User: The target is a type II toxin-antitoxin system VapC family toxin from Saprospirales.

Target sequence: MLIDSNIIIIASKLTNIGVLNYLKKREKALCASIVSKIEVLGYHQLKQVEKEFLNNFFNAIPILQLDAVVAEKAIELRQRKPLSLADSILAATALVNNLPLFTDNIKDYAGIKGLKLISVDDALSSS

Starting minibinder: MKTIEDFYNAIEDEEDKEIYLEFVRELRKKVGDEESDAIVNAFGGLYALVFLEYKEEKKKERQ

Computed backbone of the complex, before any changes:
């Protein structure tokens, strides 16, 4: 299961602690893209303590790289749909690796053929 | 390996200790006792960030 950048931030709030619990139960199948690590840890308003704990999170799971195969797939996706650079890389990473994508923004990825999506609502109701 | 109690004992500020006890009660209501204990050490201690965010919200509500 590949998570997007927002899932990590959502999981860090007590009101959404069910998401963190869902991730914990599936930690052996969990991974993230290098683009999500860059987005989260590169945020210019992160306090040092926040950066430390978020960095520990990324060190606890596999980080899938942007290689040439993923890049070519991302190019194809952007030609077909108005996707941000980060979203195109994330969707391409999921497709190339045959992984479902866990996101709170299902609509951003709608209509991408072969991409399996898990919503926050799906995750919380599957307990 | 840290426990809920270890985290409590590491807090220096008395107001923050009280906020932490509220946080633990809410956490246990949401996911239960066993899962609350497991979350403390999940993902390199992301739990500390969850508490930090909760504490900041609670202090804003009290202003």
């Amino acid at each position: 299961m590949l998570i997007d950048s927002n899932i990590i931030i959502i999981a860090s709030k007590l009101t959404n602690i069910g998401v963190l619990n869902y991730l914990k139960k599936r930690e052996k199948a969990l991974c993230a893209s290098i683009v999500s690590k860059i987005e989260v840890l590169g945020y210019h308003q992160l306090k040092q303590v926040e950066k430390e704990f978020l960095n520990n999170f990324f060190n606890a799971i596999p980080i899938l790289q942007l290689d040439a195969v993923v890049a070519e797939k991302a190019i194809e996706l952007r030609q077909r749909k108005p996707l941000s650079l980060a979203d195109s890389i994330l969707a391409a990473t999921a497709l190339v690796n045959n992984l479902p994508l866990f996101t709170d923004n299902i609509k951003d990825y709608a209509g991408i053929k072969g991409l399996k999506l898990i919503s926050v609502d799906d995750a919380l109701s599957s307990s | 390996m840290k426990t809920i109690e270890d985290f409590y004992n590491a807090i220096e500020d008395e107001e923050d200790k009280e906020i932490y006890l509220e946080f633990v009660r809410e956490l246990r209501k949401k996911v239960g006792d066993e899962e609350s204990d497991a979350i403390v050490n999940a993902f390199g201690g992301l739990y500390a960030l969850v508490f930090l965010e909760y504490k900041e919200e609670k202090k804003k509500e009290r202003q």

Reply: Every structure and binding effect discussed here is computed, not measured.

User: The first step is binder E26→A, where the helix 2 glutamate rests against target L14. Is the replacement predicted to be neutral?

Reply: No, it is strongly detrimental. Alanine only grazes target L14, so the longer side chain probably helps cover that leucine. The starting design remains the baseline.

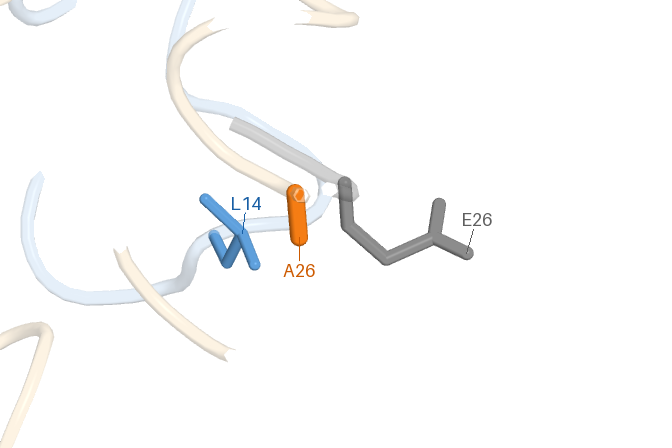
E26→A beside target L14, with the old side chain gray, the new one orange and target residues blue. Each close-up shows one of several predicted models, with close polar atoms joined by dashes; the description keeps to bonds found in a majority of the models.

User: Next is K30→Q/V31→L. Binder K30 touches target L14 and I17, while V31 touches I17 and N21. How does predicted affinity change?

Reply: It rises, and this becomes the baseline. Q30 hydrogen-bonds to the target's L14 backbone and still meets I17, while L31 keeps valine's partners. Binder E35 gains a salt bridge with target K25. The hydrogen bond or leucine's extra bulk may help, but their shares can't be separated.

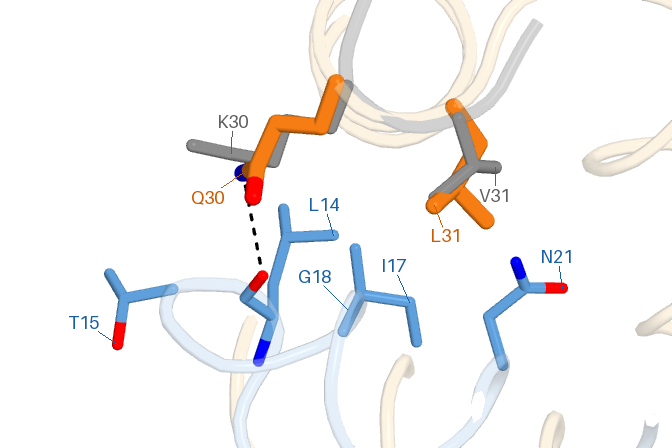
K30→Q/V31→L with target L14, I17 and N21.

User: In F43→A/E57→Q, the binder's loop phenylalanine lies against target L20, L23, K24, E27, L30, F57 and I61, while E57 has no steady partner. Stronger or weaker?

Reply: Predicted weaker, so the baseline stays. A43 merely brushes target E27 and F57, and Q57 still has no partner. Emptying a largely hydrophobic pocket is the likely cost.

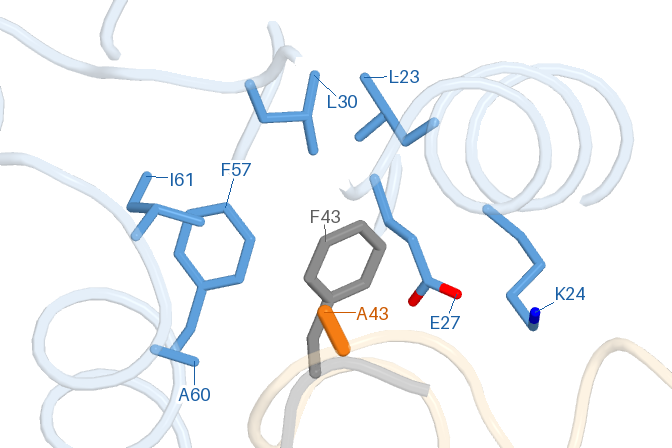
F43→A with target L23, K24, E27 and F57.

User: Q30→T/A48→Y replaces the glutamine bonded to target L14 and a helix 4 alanine touching target F53. Is that neutral?

Reply: No, predicted binding suffers badly. T30 lacks the hydrogen bond and scarcely reaches target I17, while Y48 still meets F53. Binder F23, E26 and L27 all leave target L14. Either replacement could be responsible.

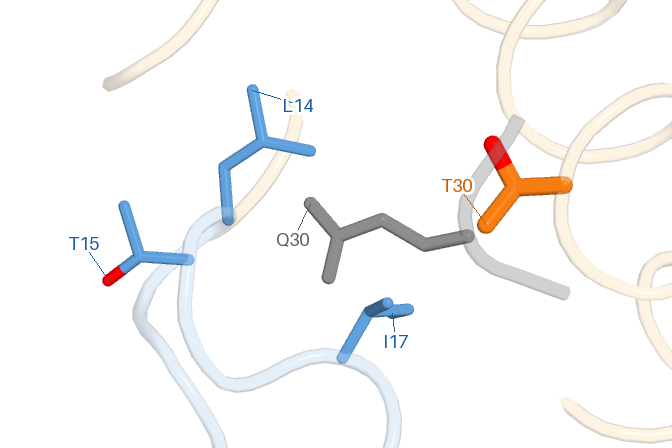
Q30→T with target L14, T15 and I17.

User: What does A42→R/L49→P do to affinity? Binder A42 touches target K24, and L49 nestles among target S12, E50, F53 and L54.

Reply: Predicted affinity falls sharply, and no reliable binding arrangement emerges. Proline may distort helix 4, or arginine may repel the target lysine.

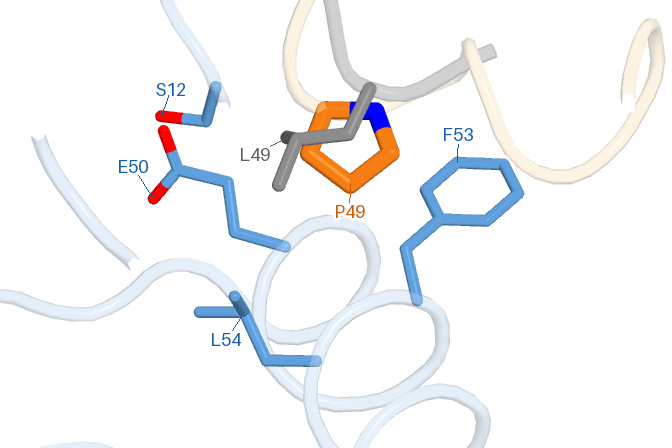
L49→P laid onto the baseline's pose, with target S12, E50, F53 and L54.

User: Is A48→V, at the alanine facing target F53, stronger or weaker than the baseline?

Reply: Weaker, by prediction. Valine still touches F53, but binder L27 and Q30 lose target L14, and binder L46 loses target F57. A larger side chain may nudge the binder out of place.

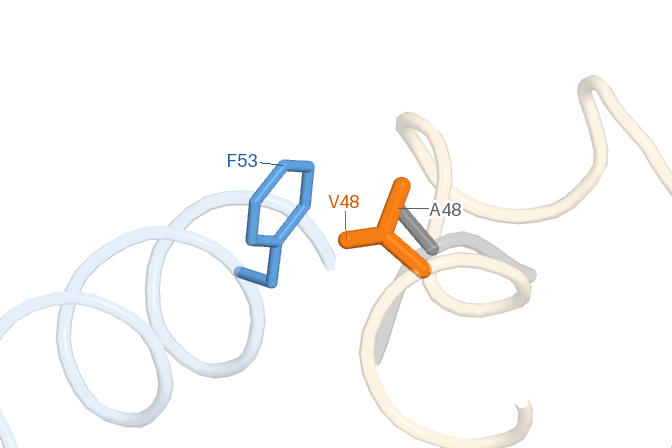
A48→V beside target F53.

User: L31→Q changes the helix 2 leucine lying on target I17 and N21. Is it neutral?

Reply: No, it is predicted to be very harmful, leaving the binder's placement uncertain. A polar amide is probably a poor cover for the target's isoleucine.

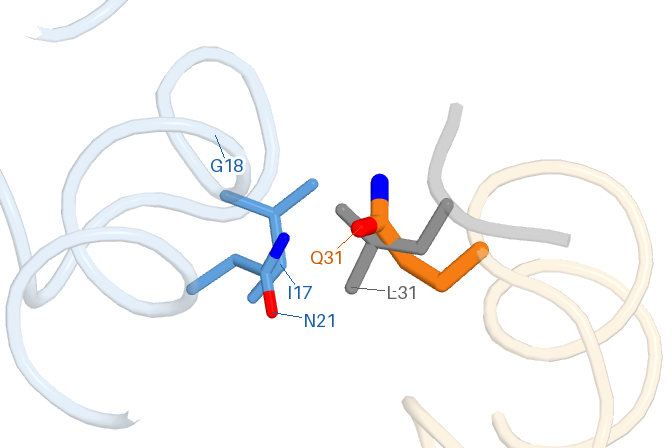
L31→Q with target I17, G18 and N21.

User: Describe the effect of A42→Y, at the loop alanine touching target K24.

Reply: Predicted affinity drops steeply. Tyrosine reaches target L20, L23, K24, E27 and F57, but binder F43 loses L20 and K24. The two rings seem to compete for one pocket.

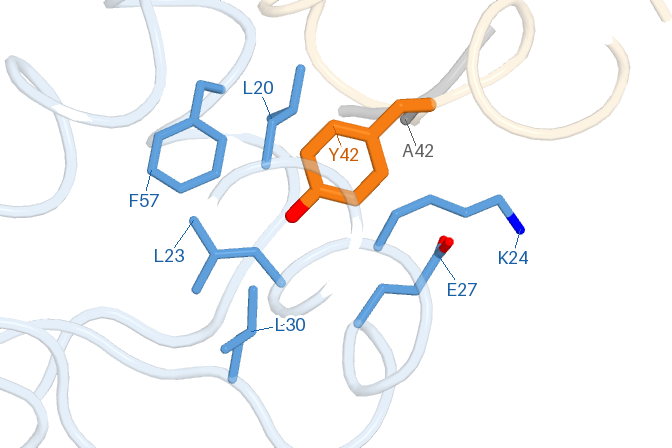
A42→Y with target L20, L23, K24, E27 and F57.

User: How does A48→S compare with the baseline's alanine against target F53?

Reply: It is predicted to bind more weakly. Serine keeps that contact, but binder L27 and Q30 again lose target L14. Since valine also loses ground, the site appears to prefer something both tiny and nonpolar.

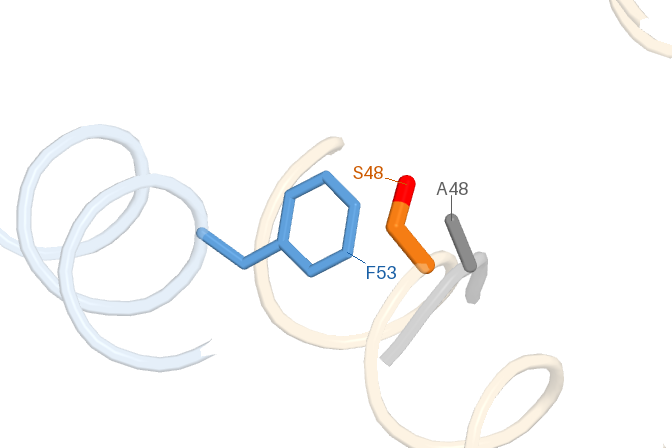
A48→S beside target F53.

User: L31→N/E35→M replaces the leucine on target I17 and N21, plus the helix 3 glutamate that bonds to target N21 and K25. Is the pair neutral?

Reply: No, predicted binding is far poorer, with no dependable pose. Asparagine makes position 31 polar, as glutamine does, and methionine cannot form a salt bridge. Both may contribute.

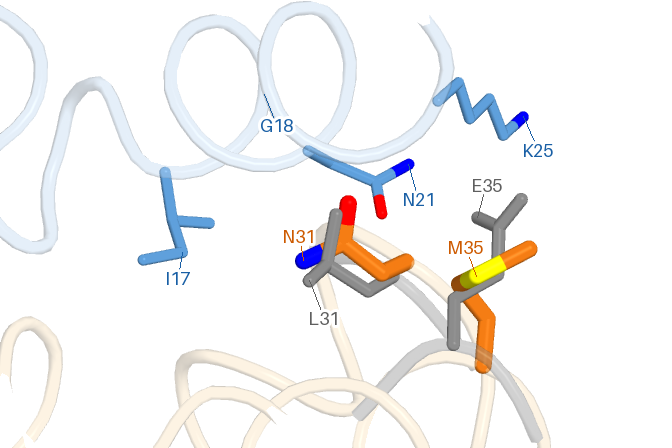
L31→N/E35→M laid onto the baseline's pose, with target I17, N21 and K25.

User: What about E35→A alone, given that glutamate's hydrogen bond to target N21 and salt bridge with K25?

Reply: Predicted affinity falls a long way. Alanine makes no lasting contact, and binder L27, Q30 and I39 lose contacts too. The carboxylate probably anchors helix 3.

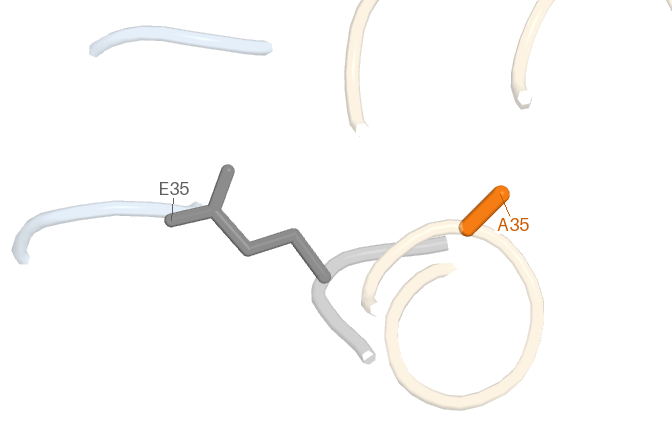
E35→A, with the old binder laid onto the new pose and no target residue near enough to draw.

User: Binder L46, in helix 4, touches target F57. Is L46→D stronger or weaker?

Reply: Much weaker in the prediction. Aspartate forms a salt bridge with target K24 and touches L20 and F53, but the binder shifts, and its I39 leaves target L20 and N21. A charge probably suits this hydrophobic patch poorly.

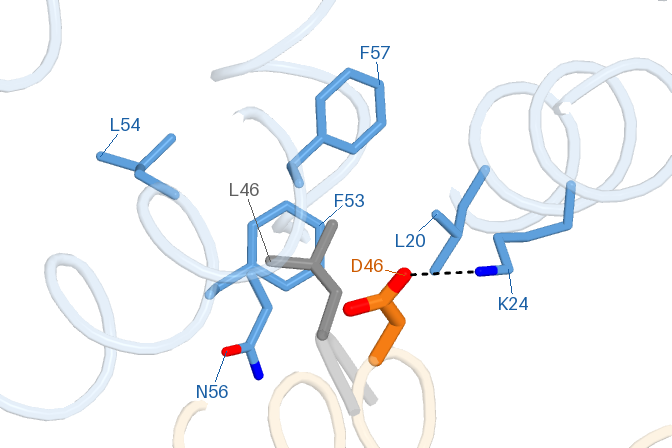
L46→D with target L20, K24, F53 and F57.

User: Binder V50, also in helix 4, sits against target S12, L14 and I17. Is V50→Y neutral?

Reply: No, it is severely detrimental in the model, which finds no convincing pose. The ring is probably too large for the space valine fills.

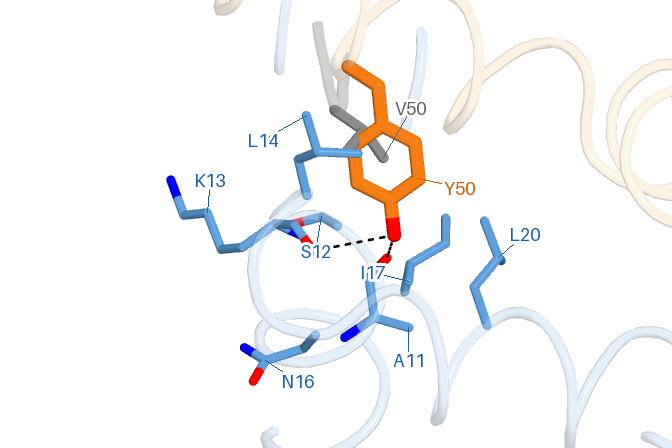
V50→Y with target S12, L14 and I17.

User: How does affinity respond to L49→F, at the leucine among target S12, E50, F53 and L54?

Reply: It is predicted to fall sharply. Phenylalanine loses target F53 while keeping the rest, and the binder's Q30 hydrogen bond and E35 salt bridge disappear. Leucine's shape seems to matter beyond its hydrophobicity.

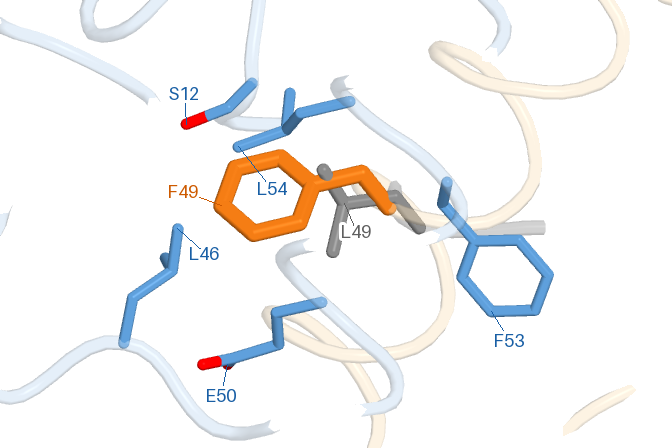
L49→F with target S12, E50, F53 and L54.

User: Is E57→Q alone, at a helix 4 position with no steady target contact, stronger or weaker?

Reply: Neither: it is predicted to be about on par, and the baseline stays. Glutamine finds no partner either, which points to F43→A as the cause of the earlier paired loss.

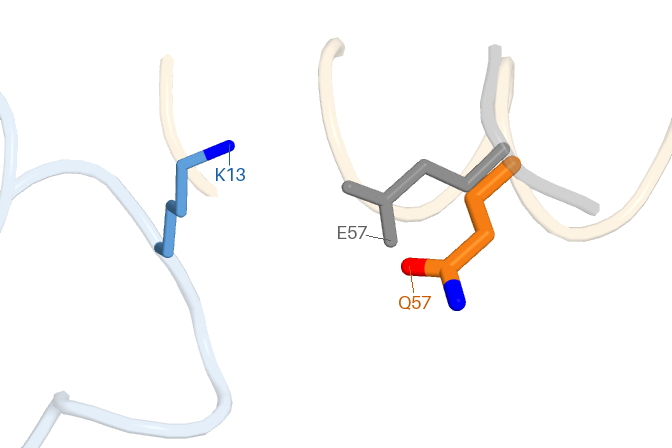
E57→Q near target K13.

User: Binder A38, in helix 3, just grazes target K24. Is A38→S neutral?

Reply: Yes, predicted binding is about the same, so it isn't kept. Serine hydrogen-bonds to K24, but that may simply replace bonds to water.

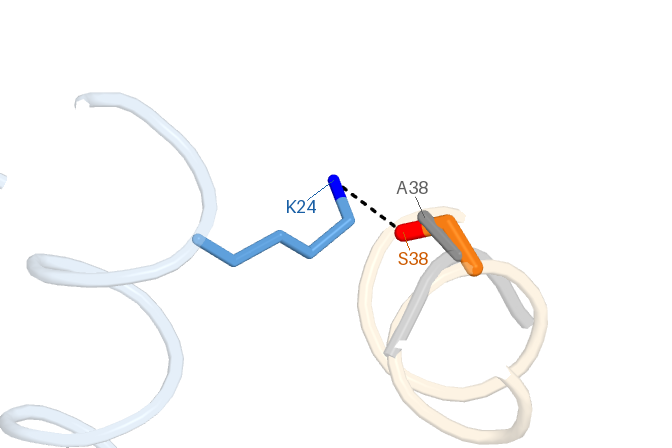
A38→S beside target K24.

User: Binder E56 forms a salt bridge with target K47 and lies near the like-charged target E50. What does E56→D do?

Reply: Predicted affinity holds steady, and E56 stays. Aspartate keeps the bridge and avoids E50, with no clear benefit. Either acid seems adequate.

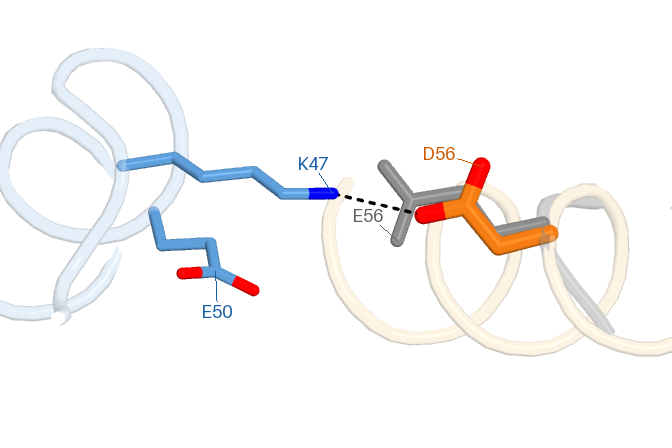
E56→D with target K47 and E50.

User: Binder E53, in helix 4, also lies near target E50. Is E53→N stronger or weaker?

Reply: Predicted stronger, making it the new baseline. Asparagine hydrogen-bonds to both the backbone and side chain of target S12 and rests against K13. Those bonds probably help, and removing the repulsion may too.

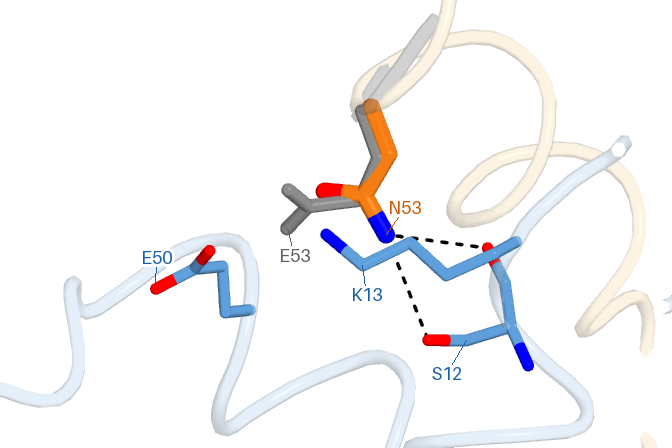
E53→N with target S12, K13 and E50.

User: V50→S/Y54→V replaces the valine on target S12, L14 and I17 and the tyrosine on target L14. Is that neutral?

Reply: No, predicted binding is far worse, with no trustworthy pose. Both replacements remove nonpolar surface around target L14, a plausible cause, though neither is tested alone.

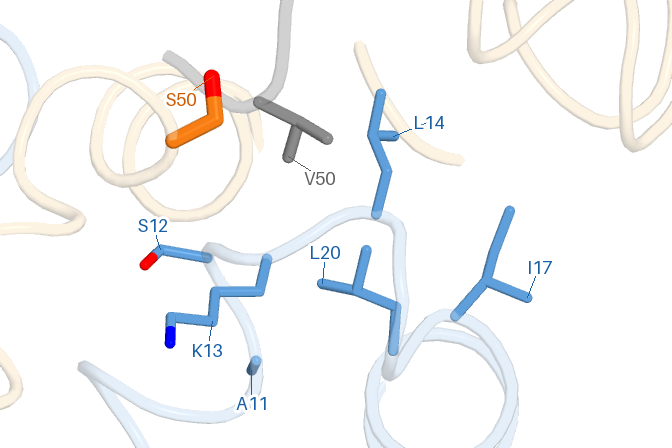
V50→S with target S12, L14 and I17.

User: Which design comes out best, and what does this target want?

Reply: The best carries K30→Q/V31→L/E53→N. It is predicted to bind far better than the start, with a confidently modelled interface.

Final sequence: MKTIEDFYNAIEDEEDKEIYLEFVRELRKQLGDEESDAIVNAFGGLYALVFLNYKEEKKKERQ

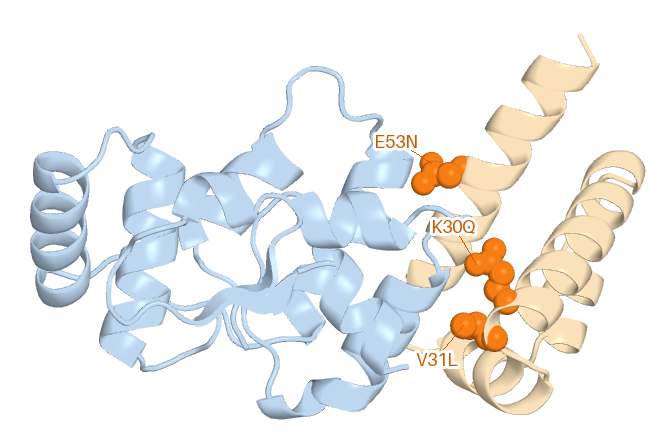
The final complex, with the target pale blue, the binder pale orange and the changed side chains as orange spheres.

The predictions favor a closely fitted hydrophobic core. Binder F43 fills the pocket around target L20, L23 and F57, with L46 alongside. Binder L49 fits against target F53 and L54, while V50 and a nonpolar residue at 31 cover target I17. Binder F23, E26, L27 and Y54 surround target L14, and positions 42 and 48 do best as alanine among the residues tried.

Around that core, the predictions favor well-placed polar groups: binder Q30 for the target's L14 backbone, E35 for target N21 and K25, and N53 for target S12. Either acid serves at binder position 56, opposite target K47.

They disfavor aromatic rings at binder positions 42, 49 and 50, polar or charged residues at 31, 46 and 48, and trimming E26, E35 or F43 to alanine. A new hydrogen bond or salt bridge is no guarantee of a predicted gain, especially when it disturbs the surrounding fit.